# Fitting a nanobody to a primase-like DNA-binding domain

How can one protein surface accommodate charged side chains, greasy patches and exposed backbone all at once? Charges need partners, hydrocarbon needs cover, and backbone groups taken out of water need new hydrogen bonds. This is the problem posed by a site made of helices and a loop on a primase-like DNA-binding domain-containing protein from Treponema, of which the sequence here may be one domain.

Target: MDSVGPFMAECFDYDASNKWRITTRQLYDTYVKWCTKNNERVMTQKWLSMRVFEKGFQRKRTNGQTLWLGLILRAEWH

Starting nanobody: QVQLVESGGGLVQAGGSLRLSCAASGSISSDDVVGWYRQAPGKQRELVAAIVSSGTIFYADSVKGRFTLSRDNAKNTVYLQMNSLKPEDTAVYYCNVIGDGDYWGQGTQVTVSS

Co-folded model of the target and the binder:
Amino acid sequence: MDSVGPFMAECFDYDASNKWRITTRQLYDTYVKWCTKNNERVMTQKWLSMRVFEKGFQRKRTNGQTLWLGLILRAEWH
Amino acid sequence: QVQLVESGGGLVQAGGSLRLSCAASGSISSDDVVGWYRQAPGKQRELVAAIVSSGTIFYADSVKGRFTLSRDNAKNTVYLQMNSLKPEDTAVYYCNVIGDGDYWGQGTQVTVSS
């Protein structure tokens, strides 16, 4: 079962202008929190990044960090 | 190839403590996720706690403040300290390592009597 779709839908609003950004660390830590609340297996950061990329989200390297574009973390998951 | 062996389970009264160990044979990468899962009869296996690649430890809400996950790299062993045990914690506890491969231990039974 692919848990990434439900994870993304629950935790993020999408910004089509790609102005909002989160780090891979923030994306993954949110995913692991979501897993603990939804009784889902915790997969690796590499696995999650690949799945999010396959869903069409873009990455950008800036100042030595990899950032995901167009993801706004919903307030519940702060 | 990694083999995982859990130990430390047993019968304990509510409010008691147990310490589970997961000894690994073979290499665990820093990119791997190491975690504890549990399965009670008739229920799905559920996540208890995990250490992710950053070293951050995450817990299920049902065990926060009572369980502590720790790691001894010299012994290649992961521990789950379980305090203030409740009958609802009764389950088989499994150690898991996932990275390039997906490895599980045989499980260790924890039974908490009221």

Every structure and outcome here is computed, and none is measured. Numbering runs sequentially along each chain, without an antibody numbering scheme. Edits are always to the binder, and each variant is compared with the current lead, initially the starting nanobody.

## CDR3 and the flanks of the interface

Binder I98 in CDR3 packs against target M43, and G99 grazes target T44. What does I98→D + G99→Q do?

Result: The calculation strongly disfavors this variant and finds no reliable pose. Aspartate may be a poor neighbor for methionine, or losing glycine may strain the loop.

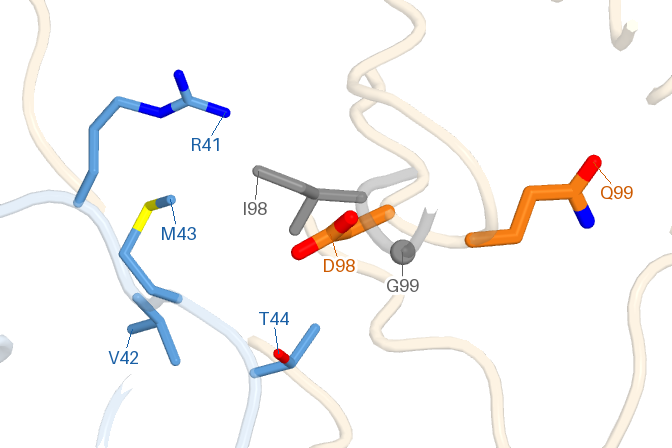
I98→D + G99→Q laid onto the lead's pose near target R41, V42, M43 and T44, with old side chains gray, new ones orange and target residues blue. In every panel, a dashed line is a polar contact in that particular model; the text counts only contacts that most of the models share.

Binder F58 in CDR2 lies against target D29, V32 and K33, while D102 in CDR3 forms a salt bridge with target R41. How does F58→H + D102→E fare?

Result: It is predicted to bind worse. E102 keeps the bridge. H58 touches target V32 and hydrogen-bonds to T36, but leaves D29 and K33. Despite new hydrogen bonds elsewhere, lost packing by binder L47 and a lost bridge from binder D61 to target K37 may tip the balance.

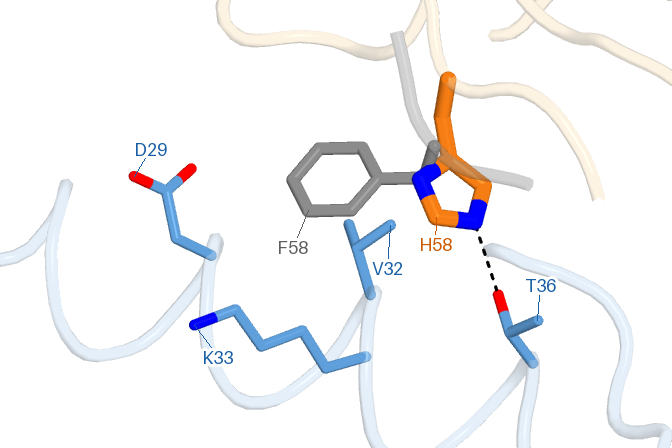
F58→H beside target D29, V32, K33 and T36.

What about I98→Q + D102→E, changing the binder's contacts with target M43 and R41?

Result: These edits are expected to enhance affinity, and both enter the current lead. Q98 still packs on M43, and E102 adds packing to its bridge with R41, although binder N96 loses its hydrogen bond to that arginine. A longer acid and a neutral amide may suit this partly polar loop, but their contributions cannot be separated.

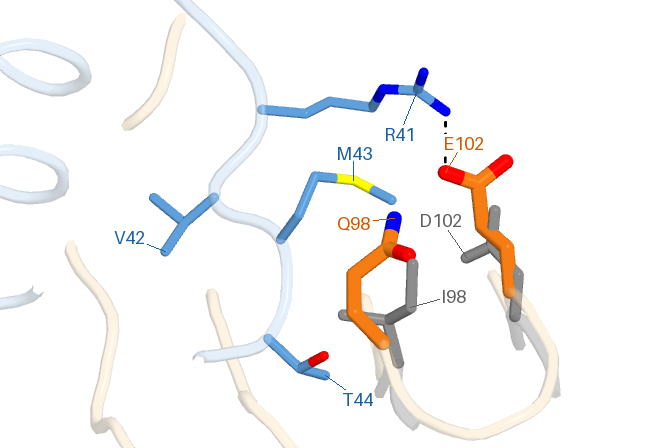
I98→Q + D102→E beside target R41, V42, M43 and T44.

Binder V33 in CDR1 rests on target V42 and T44, and F58 on target D29, V32 and K33. What follows from V33→F + F58→H?

Result: Much worse binding is predicted, with no dependable pose. Phenylalanine may crowd the target loop, compounding any loss of packing at binder position 58.

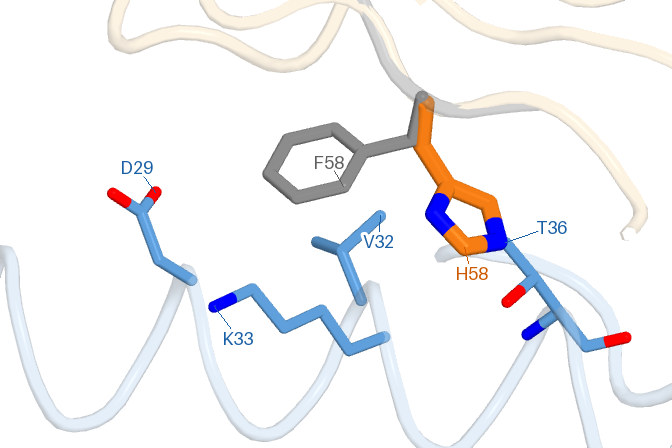
F58→H laid onto the lead's pose near target D29, V32, K33 and T36.

Binder D31 in CDR1 brushes target T44, and Q98 packs on target M43. How does D31→H + Q98→K compare?

Result: The pair is expected to reduce affinity sharply, and the placement becomes uncertain. Removing an acid and adding a base may be costly near target R41 and K46.

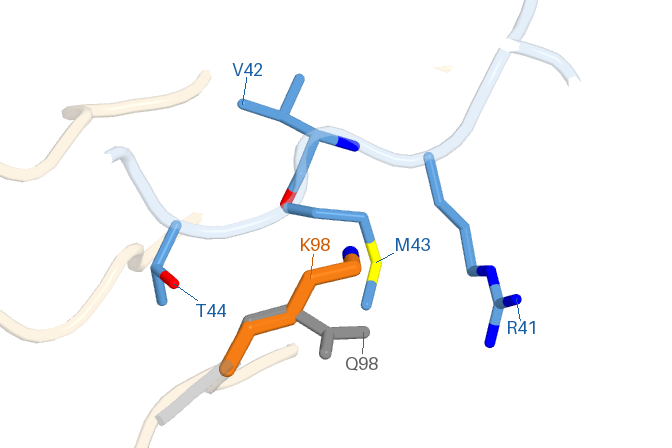
Q98→K laid onto the lead's pose near target R41, V42, M43 and T44.

In CDR2, binder A50 just reaches target V42, while F58 covers target D29, V32 and K33. What happens with A50→Y + F58→E?

Result: This variant is predicted to bind far worse. Y50 packs on target V32 and V42 and hydrogen-bonds to T36 and the V32 backbone. However, E58 retains only target V32, and binder L47 loses target C35, T36 and V42. The new contacts apparently fail to repay the lost packing.

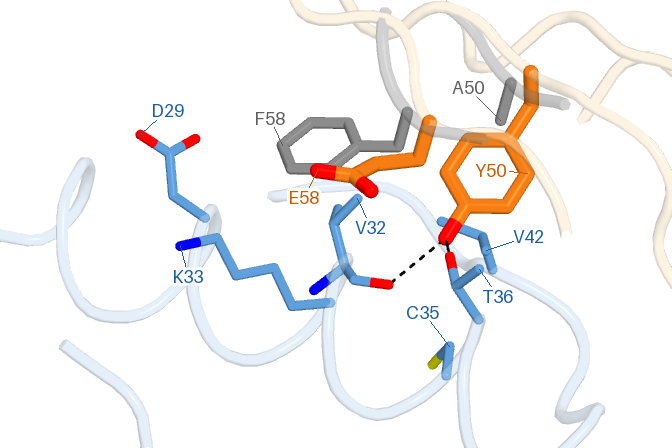
A50→Y + F58→E among target D29, V32, K33, C35, T36 and V42.

Binder S54 in CDR2 skims target R25, and E102 packs and pairs with target R41. What is the effect of S54→W + E102→G?

Result: The calculation heavily disfavors it, giving no trustworthy pose. Glycine cannot form the salt bridge, and tryptophan's bulk may add to the trouble.

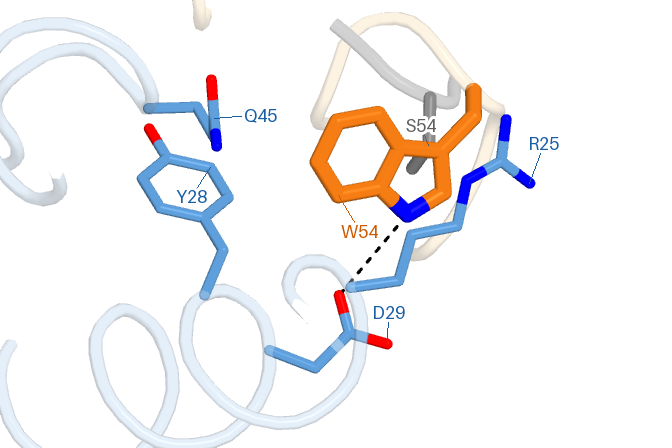
S54→W near target R25, Y28, D29 and Q45.

How does F58→L + E102→T perform, replacing the binder's ring against target D29, V32 and K33 and its acid against target R41?

Result: A large drop in affinity is expected, and no pose is convincing. Leucine lacks the flat aromatic face and threonine lacks the charge, so either loss could matter.

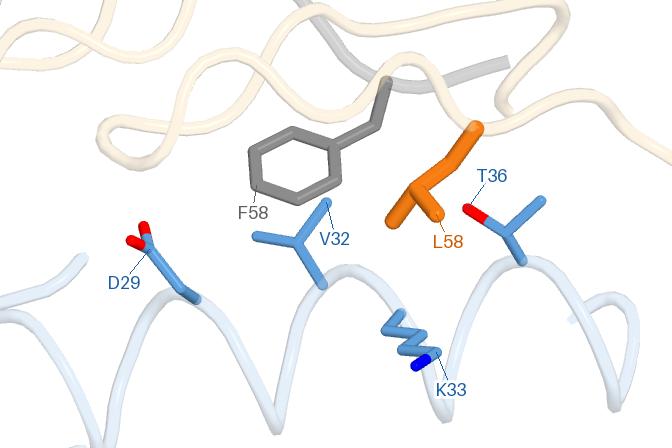
F58→L near target D29, V32, K33 and T36.

## CDR2 along the target helix

Binder S54 and Y59, both in CDR2, make only glancing contact with target R25 and T36, respectively. What does S54→G + Y59→F do?

Result: It is predicted to bind much worse. Neither new residue holds a steady contact, while binder L47 loses target C35 and binder F58 loses target K33. Such small direct changes hardly explain the outcome; altered loop shape is one possibility.

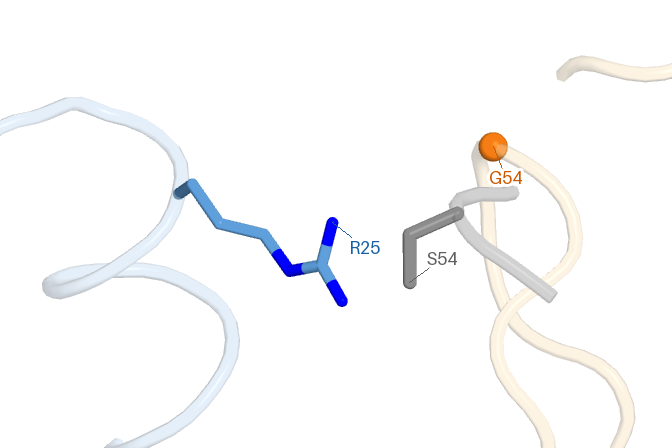
S54→G near target R25.

At the same light contacts with target R25 and T36, how does S54→I + Y59→P fare?

Result: The calculation disfavors this pair. I54 now packs on R25, and P59 still grazes T36. The contacts do not explain the decline, though proline could disturb the binder's strand.

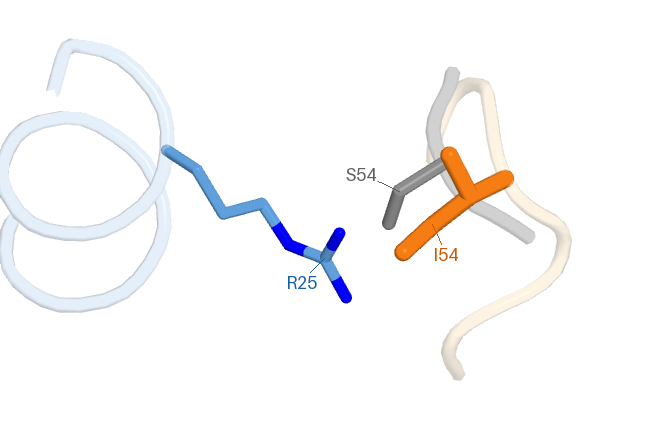
S54→I beside target R25.

Binder V52 in CDR2 packs on target Y28 and V32, and E102 bridges to target R41. What comes of V52→Y + E102→D?

Result: Better binding is predicted, and both edits pass into the current lead, restoring the original D102 with the bridge intact. Y52 spans target Y28, V32 and V42, and the pose shifts. Binder S53 gains packing and a backbone hydrogen bond with target Y28, and binder D31 bonds to the target K46 backbone. Binder V33 loses target V42, and framework Y37 loses target R41 and V42. The larger ring plausibly fills the space between helix and loop, although it is not tested alone.

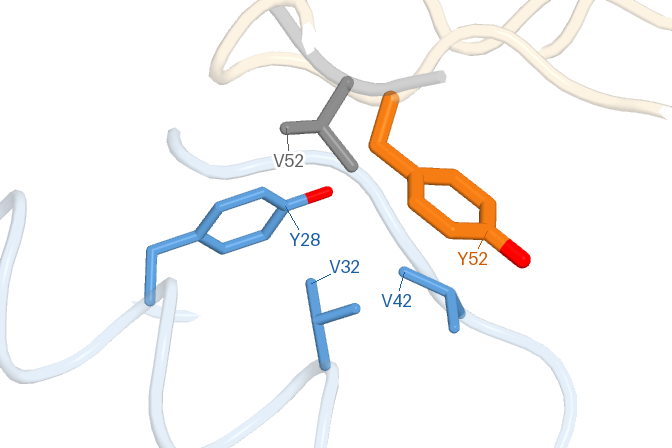
V52→Y against target Y28, V32 and V42.

Binder S53 now packs and hydrogen-bonds with target Y28 and Q45, while S54 rests on target R25 and Y28. How does S53→D + S54→G compare?

Result: The variant is strongly disfavored by the calculation and has no reliable pose. Aspartate may bring charge into a snug neutral site, while glycine gives up side-chain packing.

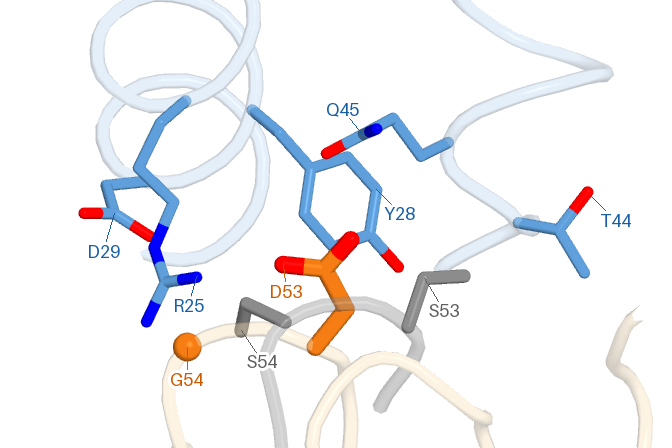
S53→D + S54→G near target R25, Y28, D29, T44 and Q45.

What does S53→L + D102→S do, given that binder S53 meets target Y28 and Q45 and D102 pairs with target R41?

Result: These edits are expected to reduce affinity greatly, leaving the placement unresolved. Leucine may be too large for the serine's space, and S102 cannot supply a counter-charge.

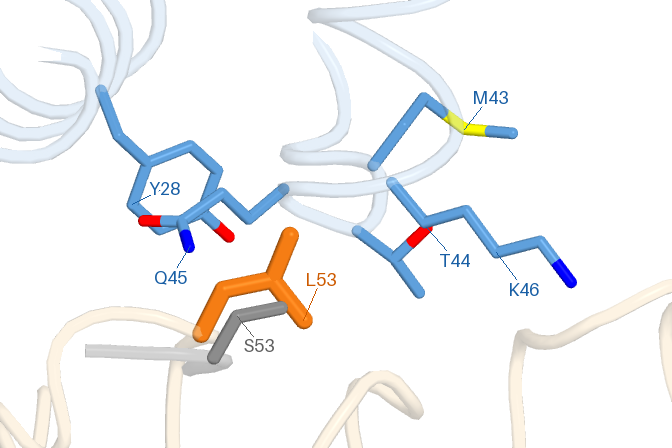
S53→L laid onto the lead's pose near target Y28, M43, T44, Q45 and K46.

How about S53→D + S54→M, at the binder serines facing target R25, Y28 and Q45?

Result: Binding is predicted to be far worse, without a credible pose. D53 has now fared badly beside both glycine and methionine, which casts suspicion on it, though both variants also remove S54.

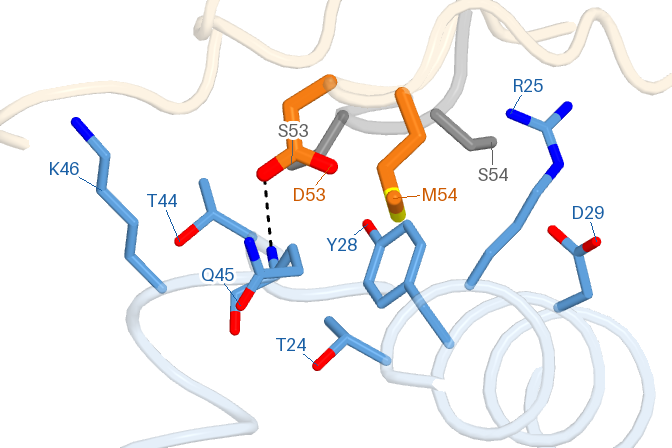
S53→D + S54→M near target T24, R25, Y28, D29, T44, Q45 and K46.

## The three CDRs around the target loop

Binder D32 in CDR1 lightly touches target T44, and D102 bridges to target R41. What follows from D32→G + D102→S?

Result: The calculation strongly disfavors the pair and cannot place it confidently. Every variant lacking an acid at binder position 102 has fared this way, pointing to the bridge, though each carries a second edit.

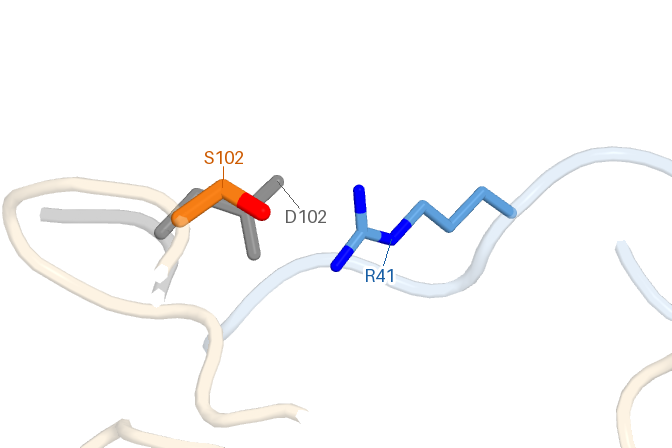
D102→S laid onto the lead's pose near target R41.

Binder S53 contacts target Y28 and Q45. In this lead, Q98 packs on target M43 and also hydrogen-bonds to the target V42 backbone. How does S53→Y + Q98→F fare?

Result: It is expected to reduce affinity steeply, with no dependable pose. The rings may crowd both sites, and phenylalanine lacks glutamine's hydrogen-bonding amide.

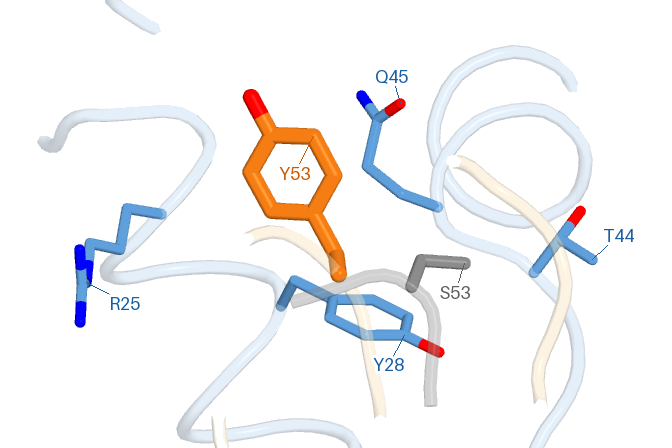
S53→Y near target R25, Y28, T44 and Q45.

Binder D31 hydrogen-bonds to target T44 and the K46 backbone, and Y52 covers target Y28, V32 and V42. What happens with D31→E + Y52→T?

Result: This variant is predicted to bind much worse, and its pose is uncertain. Threonine probably cannot span the tyrosine's patch, and glutamate may overshoot aspartate's partners.

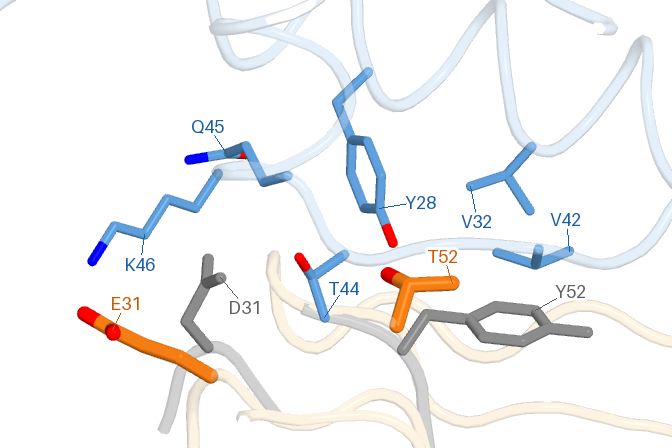
D31→E + Y52→T near target Y28, V32, V42, T44, Q45 and K46.

What is the effect of Y52→S + G99→A, where binder Y52 packs on target Y28, V32 and V42 and G99 brushes target T44?

Result: A large loss of affinity is expected. S52 keeps only target Y28, and A99 still just reaches T44. Some contacts appear elsewhere, but binder D31, S54 and N96 lose theirs with target K46, Y28 and R41, respectively. The tyrosine likely supports the surrounding arrangement.

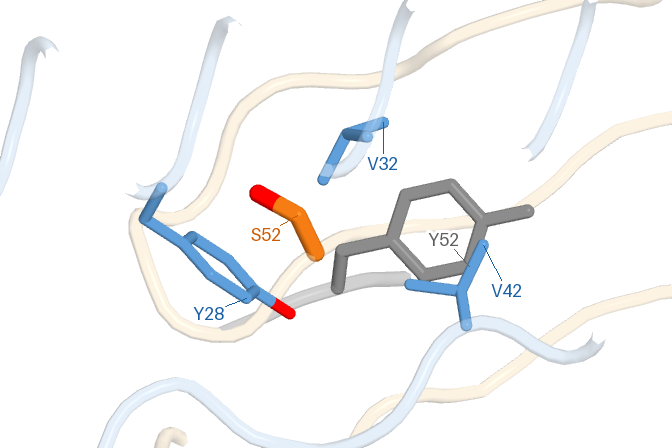
Y52→S beside target Y28, V32 and V42.

How does S53→F + Q98→I compare, replacing binder contacts with target Y28 and Q45 and with target V42 and M43?

Result: The calculation disfavors it by a wide margin, offering no reliable pose. Isoleucine is compatible with the starting pose, so bulk at binder position 53 is the likelier culprit, though losing the Q98 amide may contribute.

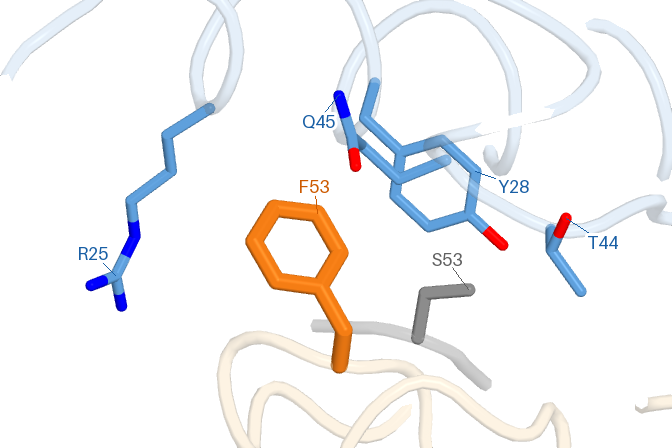
S53→F near target R25, Y28, T44 and Q45.

## What this target wants

The best design overall carries V52→Y + I98→Q. It is predicted to bind better than the starting nanobody, with moderate confidence in the modelled interface.

Final nanobody: QVQLVESGGGLVQAGGSLRLSCAASGSISSDDVVGWYRQAPGKQRELVAAIYSSGTIFYADSVKGRFTLSRDNAKNTVYLQMNSLKPEDTAVYYCNVQGDGDYWGQGTQVTVSS

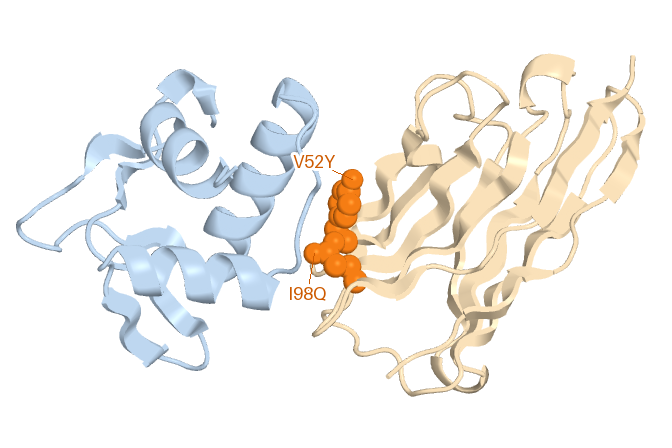
The final complex, with the target pale blue, the binder pale orange and side chains that differ from the start as orange spheres.

The predictions favor tyrosine at binder position 52, covering target Y28, V32 and V42, followed by serines at 53 and 54 against target R25, Y28 and Q45. Along the target loop, they favor a neutral amide at binder 98 for M43 and the V42 backbone, and aspartate or glutamate at binder 102 for R41, which binder N96 also hydrogen-bonds. Binder D31 and V33 complete the interface at target T44, with D31 also reaching the K46 backbone.

Since edits come in pairs, these preferences are inferences. The predictions argue against shrinking the ring at binder 52, putting bulk or an acid at 53, charging 98 or neutralizing 102. Replacing binder F58 is also disfavored in the earlier pose, where new hydrogen bonds do not appear to make up for lost packing.